Student: The target is a DUF2513 domain-containing protein from Pseudomonadaceae: MRRDMELIRVIMLKLEDWDKSPSSIISSPDIGEDFPIEGFTPEQVEYHYKLIVDKGWIDTGGFPVRFGYFYFRALTDEGHDFVDSVRDEEVWAMTRDGAKKAGTFTLDLLGQLAKGFAKKQIEKHTGIEL

The starting antibody Fv is: VH: QVQLLQSGAELVRPGSSVKISCKASGYTFTSGRMHWVKQRPGQGLEWIGQISPKYGKTHYNGNFRDKATLTADKSSSTAYMHLSSLTSEDSAVYFCARLPSPKDNSAYWGQGTLVTVSA VL: DIQMTQSPASLSVSVGETVTITCRASENIFNKLIWYQQKQGKSPQLLVYASDPYVDGVPSRFSGSGSGTQYSLKINSLQSEDFGSYYCQHDLPGTVTFGAGTKLEIK

Folding the sequences together gives this model.
């Protein structure tokens, strides 16, 4: 199954928007069925959720990740850094274009690009070189 | 207003099978999982398994994996449980239930179906 | 699988008394515990969650508490309609487990 960078972003934005206490944990035996994302199959959502957890962007409350099982307590600090960068549509467009030009896509690369373009966006709007 | 209406009592012989129905009304049948629970006379509740009516995906208690088969018919908003190779240990009241989930913290139970396995 | 140890198995008490029923999980269940009430010959009914939110239509004399592996249901000022059986349940993914039950009888 191919990685889809749009699906990575959509999952992360939806998890940030979840109205829950950070001290609680949400669990489900089938993330693709319980948290569907329009335009993507349940299997795609399950696969990308596991990639995000393996990257360390999600705190699962200490539960081991099983394929299809959903455990969500909160975004990690790295997870928040990614979402904060790519919430802006212009930063996301540059990030996506950069990944395409590199000819490869990993969550590490995506995160590094998002951080770099978010820095450039701040410089553009403030006039301050960082 | 939500109702889970189960089929009537069954008197069956050892070695036979039975199929219990659970008709849902008052909510969208495909919006959540249907659970099945066994209760022997004077005993506690024992979870049998669950089915997603939308996708047909099932999860079973290991003790029931060779005993129970769960199905759902979206067109009639009805869940089914098939019990095979019946013995006296299968004599119980069987409930269908919509239990709390991450998306919905409500619970609704069917009225129960008594199954009696007698020679 | 996670085991649930519910105690006591039965209680004989008078109207107006306060009772506490406990459930212990073999592992941390992160407040994923639910309490049900079942009256003789009836289906179970949702009563409370472990970590405190009210369920609509449930009297305030019922309260759930606990964390980690230890959870309690408290019934303040017991009423005659409160007699019956009580069950805890965890709902972690892949399995559902009920406690063995507590029968609450009038003294």
């Amino acid at each position: 199954m191919r990685r889809d960078m749009e699906l990575i972003r959509v999952i992360m934005l939806k998890l940030e928007d979840w109205d829950k206490s950070p001290s609680s944990i949400i669990s489900s035996p089938d993330i693709g069925e319980d948290f569907p994302i329009e335009g993507f199959t349940p299997e795609q959502v399950e696969y990308h959720y596991k990639l995000i957890v393996d990257k360390g962007w999600i705190d699962t409350g200490g539960f081991p990740v099983r394929f299809g099982y959903f455990y969500f307590r909160a975004l990690t600090d790295e997870g928040h850094d990614f979402v904060d960068s790519v919430r802006d549509e212009e930063v996301w467009a540059m990030t996506r274009d950069g990944a395409k030009k590199a000819g490869t896509f990993t969550l590490d690369l995506l995160g590094q690009l998002a951080k770099g373009f978010a820095k450039k966006q701040i410089e553009k709007h403030t006039g301050i070189e960082l | 207003q939500v109702q889970l209406l189960q089929s009537g009592a069954e008197l069956v012989r050892p070695g036979s099978s039975v199929k219990i129905s659970c008709k849902a009304s008052g909510y969208t049948f495909t919006s959540g999982r249907m659970h099945w629970v066994k209760q022997r006379p004077g005993q506690g509740l024992e979870w049998i398994g669950q089915i997603s009516p939308k996708y047909g995906k099932t999860h079973y208690n290991g003790n029931f994996r060779d005993k129970a088969t769960l199905t759902a018919d979206k067109s009639s908003s009805t869940a089914y449980m098939h019990l095979s190779s019946l013995t006296s240990e299968d004599s119980a009241v069987y409930f269908c239930a919509r239990l709390p989930s991450p998306k919905d913290n409500s619970a609704y139970w069917g009225q129960g179906t008594l199954v009696t396995v007698s020679a | 699988d996670i085991q649930m140890t519910q105690s006591p198995a039965s209680l004989s008490v008078s109207v107006g008394e306060t009772v506490t029923i406990t459930c212990r999980a073999s592992e941390n269940i992160f407040n994923k515990l639910i309490w049900y009430q079942q009256k003789q010959g009836k289906s179970p009914q949702l009563l409370v969650y472990a970590s405190d939110p009210y369920v609509d239509g449930v009297p305030s004399r019922f309260s759930g508490s606990g964390s980690g592996t230890q959870y309690s249901l408290k019934i303040n000022s017991l009423q005659s309609e409160d007699f019956g059986s009580y069950y805890c349940q965890h709902d972690l993914p892949g399995t559902v487990t009920f406690g063995a039950g507590t029968k609450l009888e009038i003294k």

Where do they meet?

Tutor: Numbering runs sequentially along each chain, and residues without VH or VL are the target's. VH faces an acidic patch, where VH R33 forms salt bridges with D30, E33 and D34. VL covers a less charged surface around I25, S27, F63 and Y71. All structures and effects here are computational predictions, judged at the interface rather than measured.

Student: What happens with VH Y55K, VL K32N and VL L92F?

Tutor: The combination is predicted to be deleterious relative to the start, our reference. Originally VH Y55 rests against E33 and P42, VL K32 against I25, and VL L92 against F63. The variant has no reliable pose, so its contacts cannot identify a culprit.

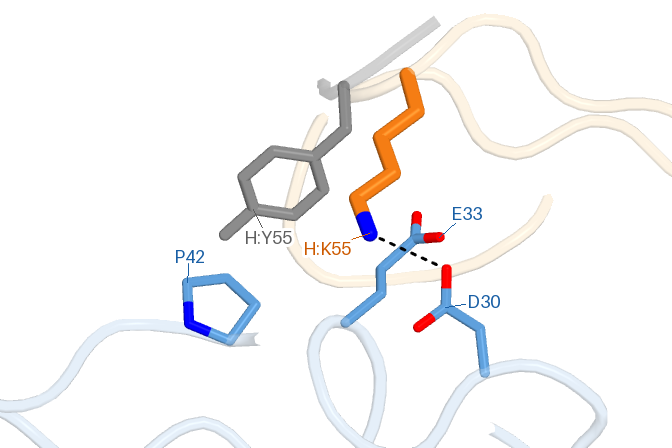
VH Y55K near D30, E33 and P42, with the old side chain gray, the new one orange and target residues blue. Dashes in these pictures mark polar contacts in a single prediction; only those that persist from model to model count as bonds in the text.

Student: And VH K57N, VH P102W and VL P93V?

Tutor: These are predicted to be deleterious too. They remove the VH K57 salt bridge to D30 and two rigid prolines: VH P102 against I26, and VL P93 against S27, S28, P29, Y69 and Y71. Loop shape may suffer, but the new placement is uncertain.

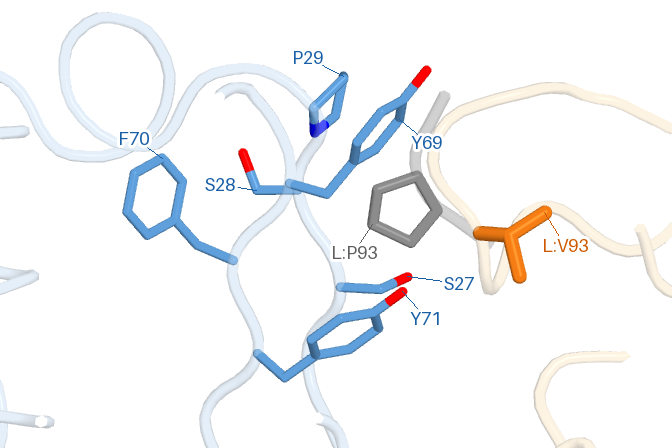
VL P93V beside S27, S28, P29, Y69 and Y71.

Student: What about VH Y55K with VH K103D and VL P93G?

Tutor: The prediction is deleterious, with no dependable pose. VH K103 originally grazes D34 and F35, so an aspartate there might be repelled by D34. Its effect cannot be separated from the other two mutations.

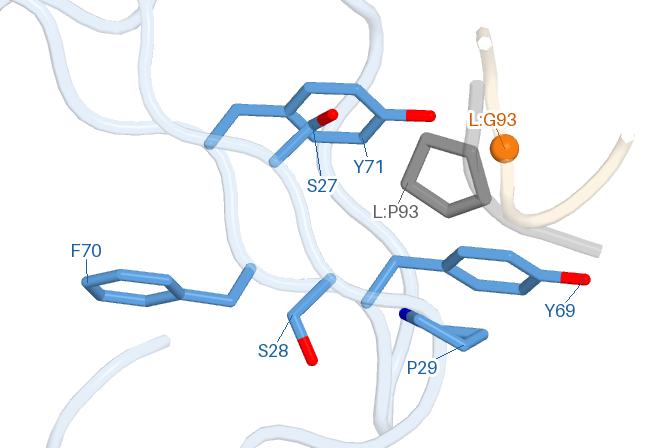
VL P93G with S27, S28, P29, Y69 and Y71.

Student: Suppose we make VH S52R, VH K57Y and VH H59N.

Tutor: That is predicted to be deleterious. In the reference, VH S52 hydrogen-bonds to E33, while VH K57 and VH H59 engage D30. Arginine suits acids in principle but may be too bulky in place of this serine, a guess the unsettled pose cannot confirm.

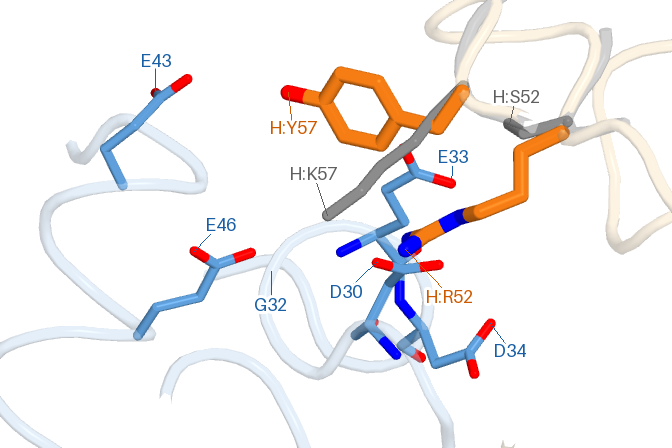
VH K57Y and VH S52R near D30, E33 and D34, laid onto the earlier design's pose.

Student: How do VH K57L and VL D91Y fare?

Tutor: The pair is predicted to be deleterious. Leucine cannot keep the salt bridge to D30, and tyrosine adds bulk where VL D91 only brushes S27. Either could matter, since no trustworthy pose emerges.

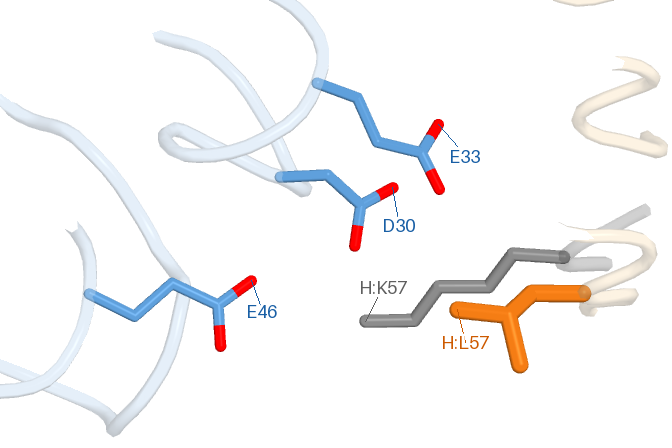
VH K57L near D30, E33 and E46, laid onto the earlier design's pose.

Student: What do VH R33W and VL F30Y do?

Tutor: Their predicted effect is deleterious. Tryptophan lacks the charge that pairs VH R33 with D30, E33 and D34, while tyrosine adds a hydroxyl to the ring lying on I25, G61 and F63. I suspect the lost charge, although the variant cannot be placed reliably.

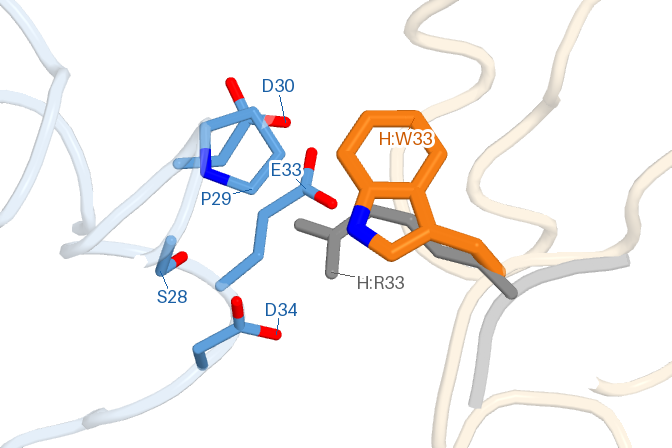
VH R33W by P29, D30, E33 and D34, laid onto the earlier design's pose.

Student: And VH R33G with VH K57P?

Tutor: This design is predicted to be deleterious, again without a clear pose. Both positive side chains facing D30 disappear, and proline also constrains the CDR-H2 backbone. With both large and small replacements for VH R33 faring poorly, charge looks relevant, though neither comes alone.

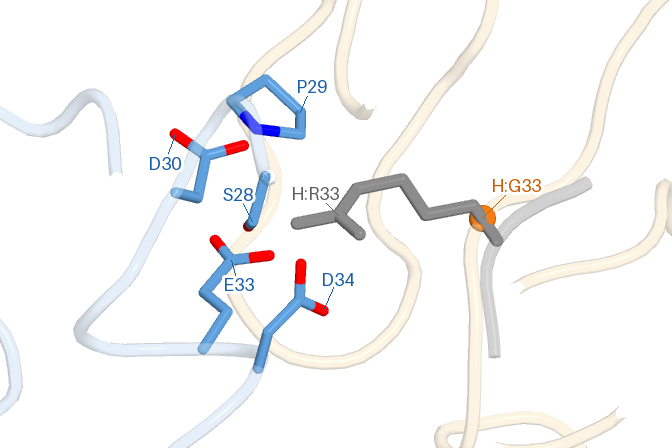
VH R33G by P29, D30, E33 and D34, laid onto the earlier design's pose.

Student: What about VL N28D, VL P93R and VL G94S?

Tutor: These are predicted to be roughly neutral, so the reference stays. VL D28 loses a faint contact with F63, and VL R93 only grazes Y71, giving up the proline's broad packing. In possible compensation, VL S94 settles against P29 and Y69, and VL L92 reaches Y71.

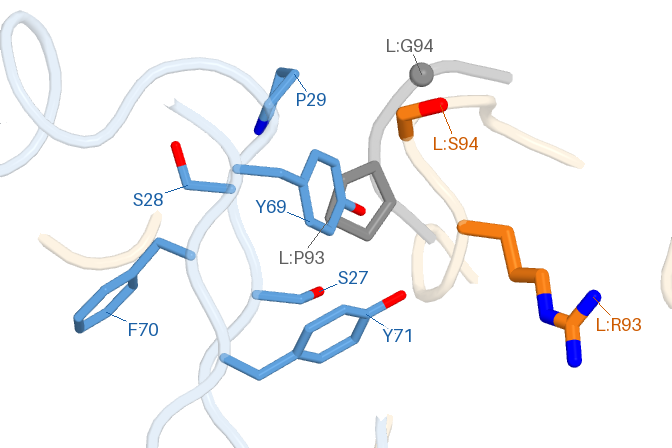
VL P93R and VL G94S near S27, P29, Y69 and Y71.

Student: How about VH Y55K with VH N105G?

Tutor: It is predicted to be deleterious, and the pose is unresolved. The tyrosine ring against E33 and P42 goes, while VH N105 has no stable target contact to lose. Glycine might loosen CDR-H3, but the contacts cannot tell us.

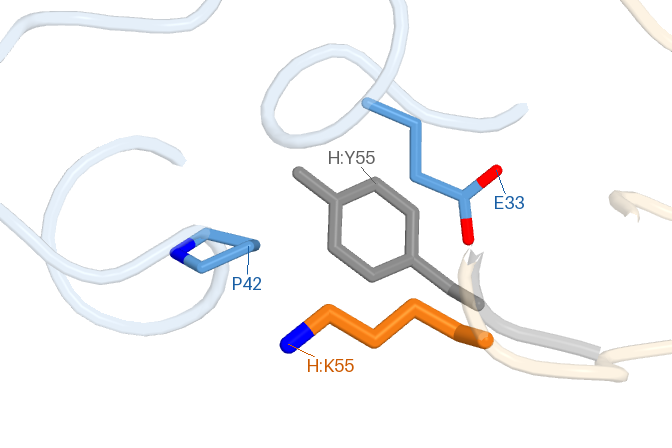
VH Y55K near E33 and P42, laid onto the earlier design's pose.

Student: What if we combine VL K32N and VL P93G?

Tutor: That is predicted to be beneficial and becomes the reference. Where lysine simply leans on I25, VL N32 hydrogen-bonds to its backbone. VL G93 trades the proline's packing for a backbone hydrogen bond to S27, and VL F30 gains contact with S24. Smaller residues may let the loops approach this stretch more closely. Both mutations also appear in deleterious designs, so their company matters.

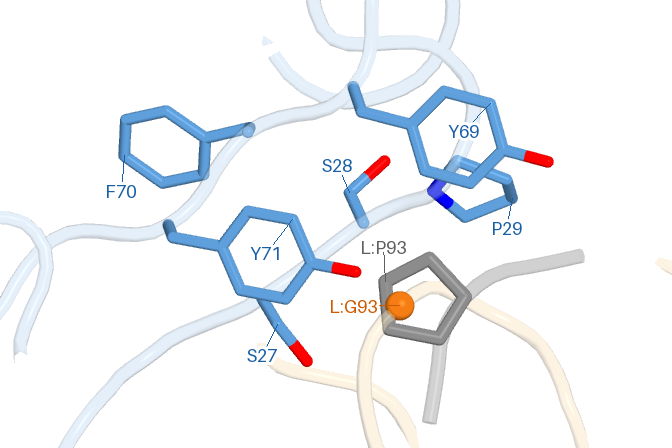
VL P93G next to S27, S28, P29, Y69 and Y71.

Student: From there, what about VH S52G, VL N28V and VL N32I?

Tutor: Together they are predicted to be deleterious. VH G52 loses the serine's hydrogen bond to E33, and VL I32 lies against S24 instead of bonding to the I25 backbone. VL V28 makes no lasting contact. New bonds from CDR-H2 to E33 and E46 apparently fail to make up for these losses.

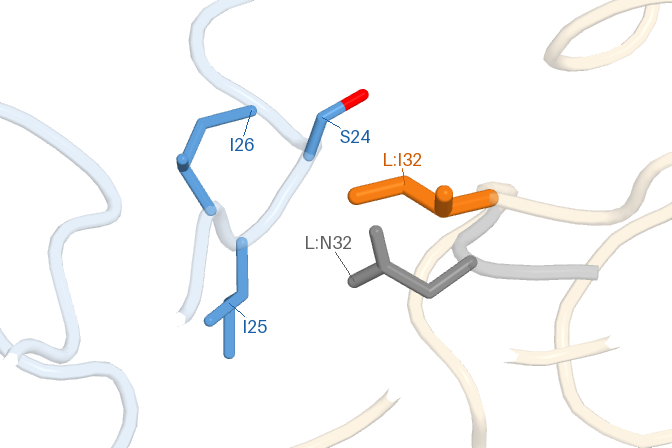
VL N32I beside S24, I25 and I26.

Student: And VH Y55L with VL L92G?

Tutor: This pair is predicted to be strongly deleterious, with no credible pose. Glycine strips away the leucine covering F63, plausibly a costly loss of hydrophobic contact. However, the ring against E33 and P42 goes too, so the blame stays shared.

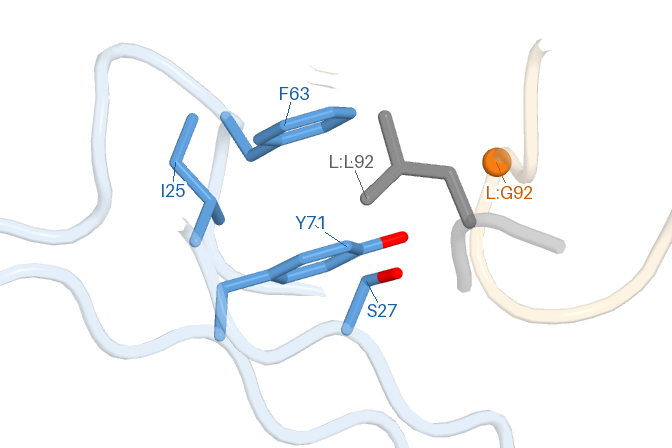
VL L92G near I25, S27, F63 and Y71.

Student: What comes of VL N31D, VL D52Y and VL P53K?

Tutor: They are predicted to be beneficial, giving a new reference. Neither original CDR-L2 residue holds the target, but VL K53 now forms a salt bridge with D19 and a hydrogen bond to its backbone. VL D31 goes from brushing S24 to resting on it, and VL Y52 skims S21. Reaching another acid probably helps, though VH contacts also shift, with VH R33 losing its bridge to E33.

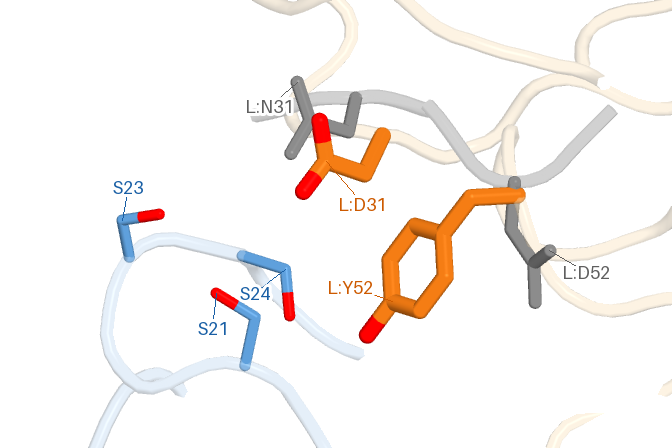
VL N31D and VL D52Y near S21, S23 and S24.

Student: What about VH K54R, VH Y55K and VH N105Y?

Tutor: The predicted effect is beneficial, and all three carry forward. VH K54 has no steady partner, whereas VH R54 bridges to D30, E43 and E46 and lies against P42. VH K55 exchanges packing on P42 for a salt bridge with E46. VH Y105 lightly touches W18 and I26, and VH R33 regains its bridge to E33.

Student: Why does VH Y55K fare differently here?

Tutor: Arginine's broad, charged tip can engage several acids, and VH R54 may position the loop for the lysine while taking over P42. That is an inference, since VL has changed as well.

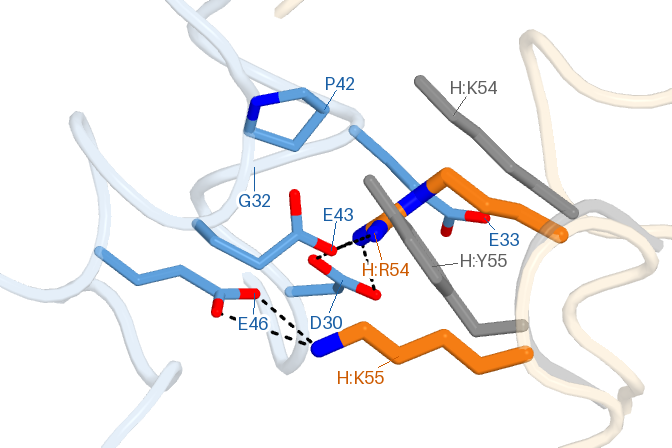
VH K54R and VH Y55K among D30, P42, E43 and E46, with the old binder laid onto the new pose.

Student: How do VL Y54L and VL V96A fare?

Tutor: They are predicted to be beneficial and join the reference. Neither position steadily touches the target before or after, so contacts do not explain the gain. An indirect effect on loop shape is possible.

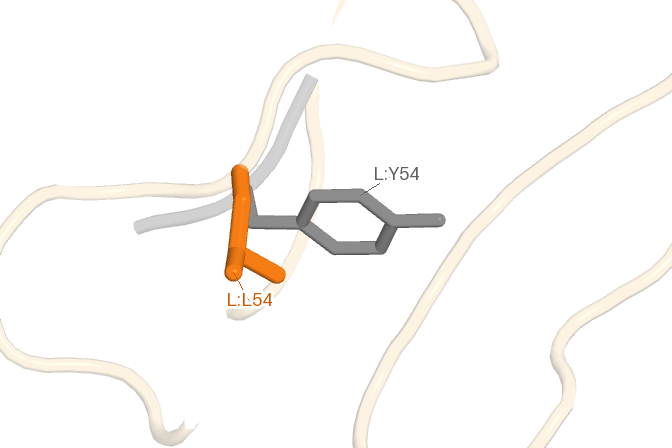
VL Y54L, with no target residue close enough to be drawn.

Student: And VH K57R with VL G93N?

Tutor: The prediction is about neutral, leaving the reference in place. VH K57 by now only grazes Y69, while arginine hydrogen-bonds to the P29 backbone. VL N93 keeps the backbone bond to S27 and adds packing and a hydrogen bond with Y71. Extra contacts need not improve a design, perhaps because burying polar groups has a cost.

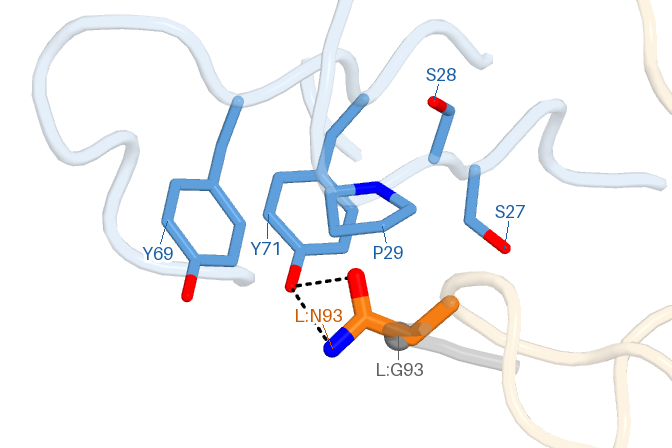
VL G93N beside S27, P29, Y69 and Y71.

Student: What happens with VH R33G, VH Y105E and VL L92K?

Tutor: That design is predicted to be strongly deleterious. VH G33 loses the arginine's packing on P29 and bridges to E33 and D34. VH E105 loses a light touch on I26, while VL K92 still meets F63. Bonds from VH K55 to D30, VH K103 to D34 and VL G93 to S27 also vanish. Removing the arginine is the likeliest cause, though it is not isolated.

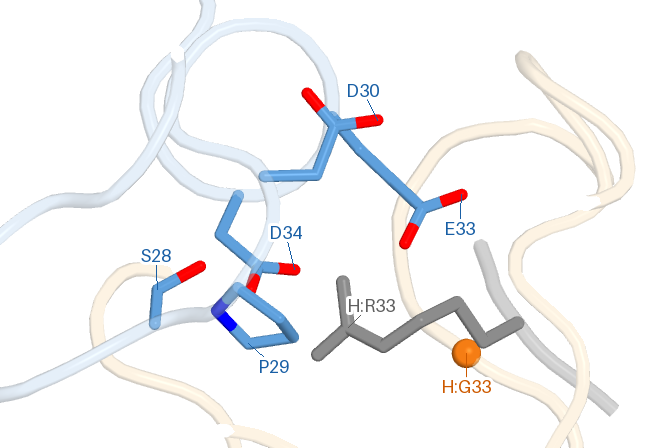
VH R33G near P29, D30, E33 and D34.

Student: Which design is best overall?

Tutor: The one carrying VH K54R, Y55K and N105Y with VL N31D, K32N, D52Y, P53K, Y54L, P93G and V96A. It is predicted to be far better than the start, with a confidently modelled interface.

Its sequence is: VH: QVQLLQSGAELVRPGSSVKISCKASGYTFTSGRMHWVKQRPGQGLEWIGQISPRKGKTHYNGNFRDKATLTADKSSSTAYMHLSSLTSEDSAVYFCARLPSPKDYSAYWGQGTLVTVSA VL: DIQMTQSPASLSVSVGETVTITCRASENIFDNLIWYQQKQGKSPQLLVYASYKLVDGVPSRFSGSGSGTQYSLKINSLQSEDFGSYYCQHDLGGTATFGAGTKLEIK

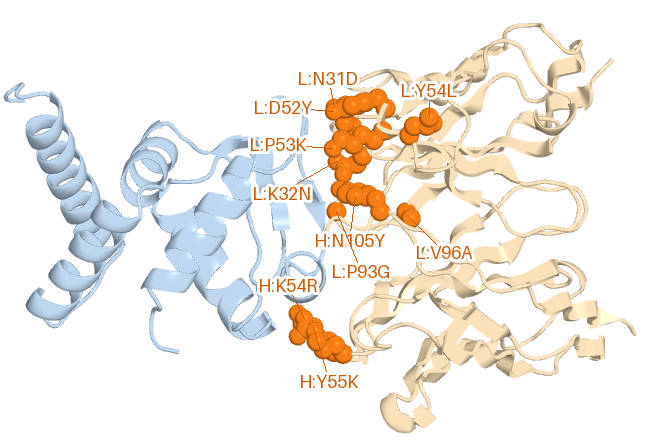
The whole final complex, with the target pale blue, the binder pale orange and side chains differing from the start as orange spheres.

Student: So what does this target want from a binder?

Tutor: The predictions favor positive side chains facing its acids: VH R33 at E33 and D34, VH R54 and VH K55 around D30, E43 and E46, and VL K53 at D19. They favor compact hydrogen-bonding residues, with VH S52 at E33, VL N32 at the I25 backbone, and the VL G93 backbone at S27, where asparagine also seems tolerated. Nonpolar packing completes the interface, with VL F30 and VL L92 on F63 and VH P102 on W18 and I26.

They argue against removing the charge of VH R33, losing the hydrogen bonds of VH S52 or VL N32, or shrinking VL L92 to glycine. Since every mutation comes with others, these preferences are inferred from combinations.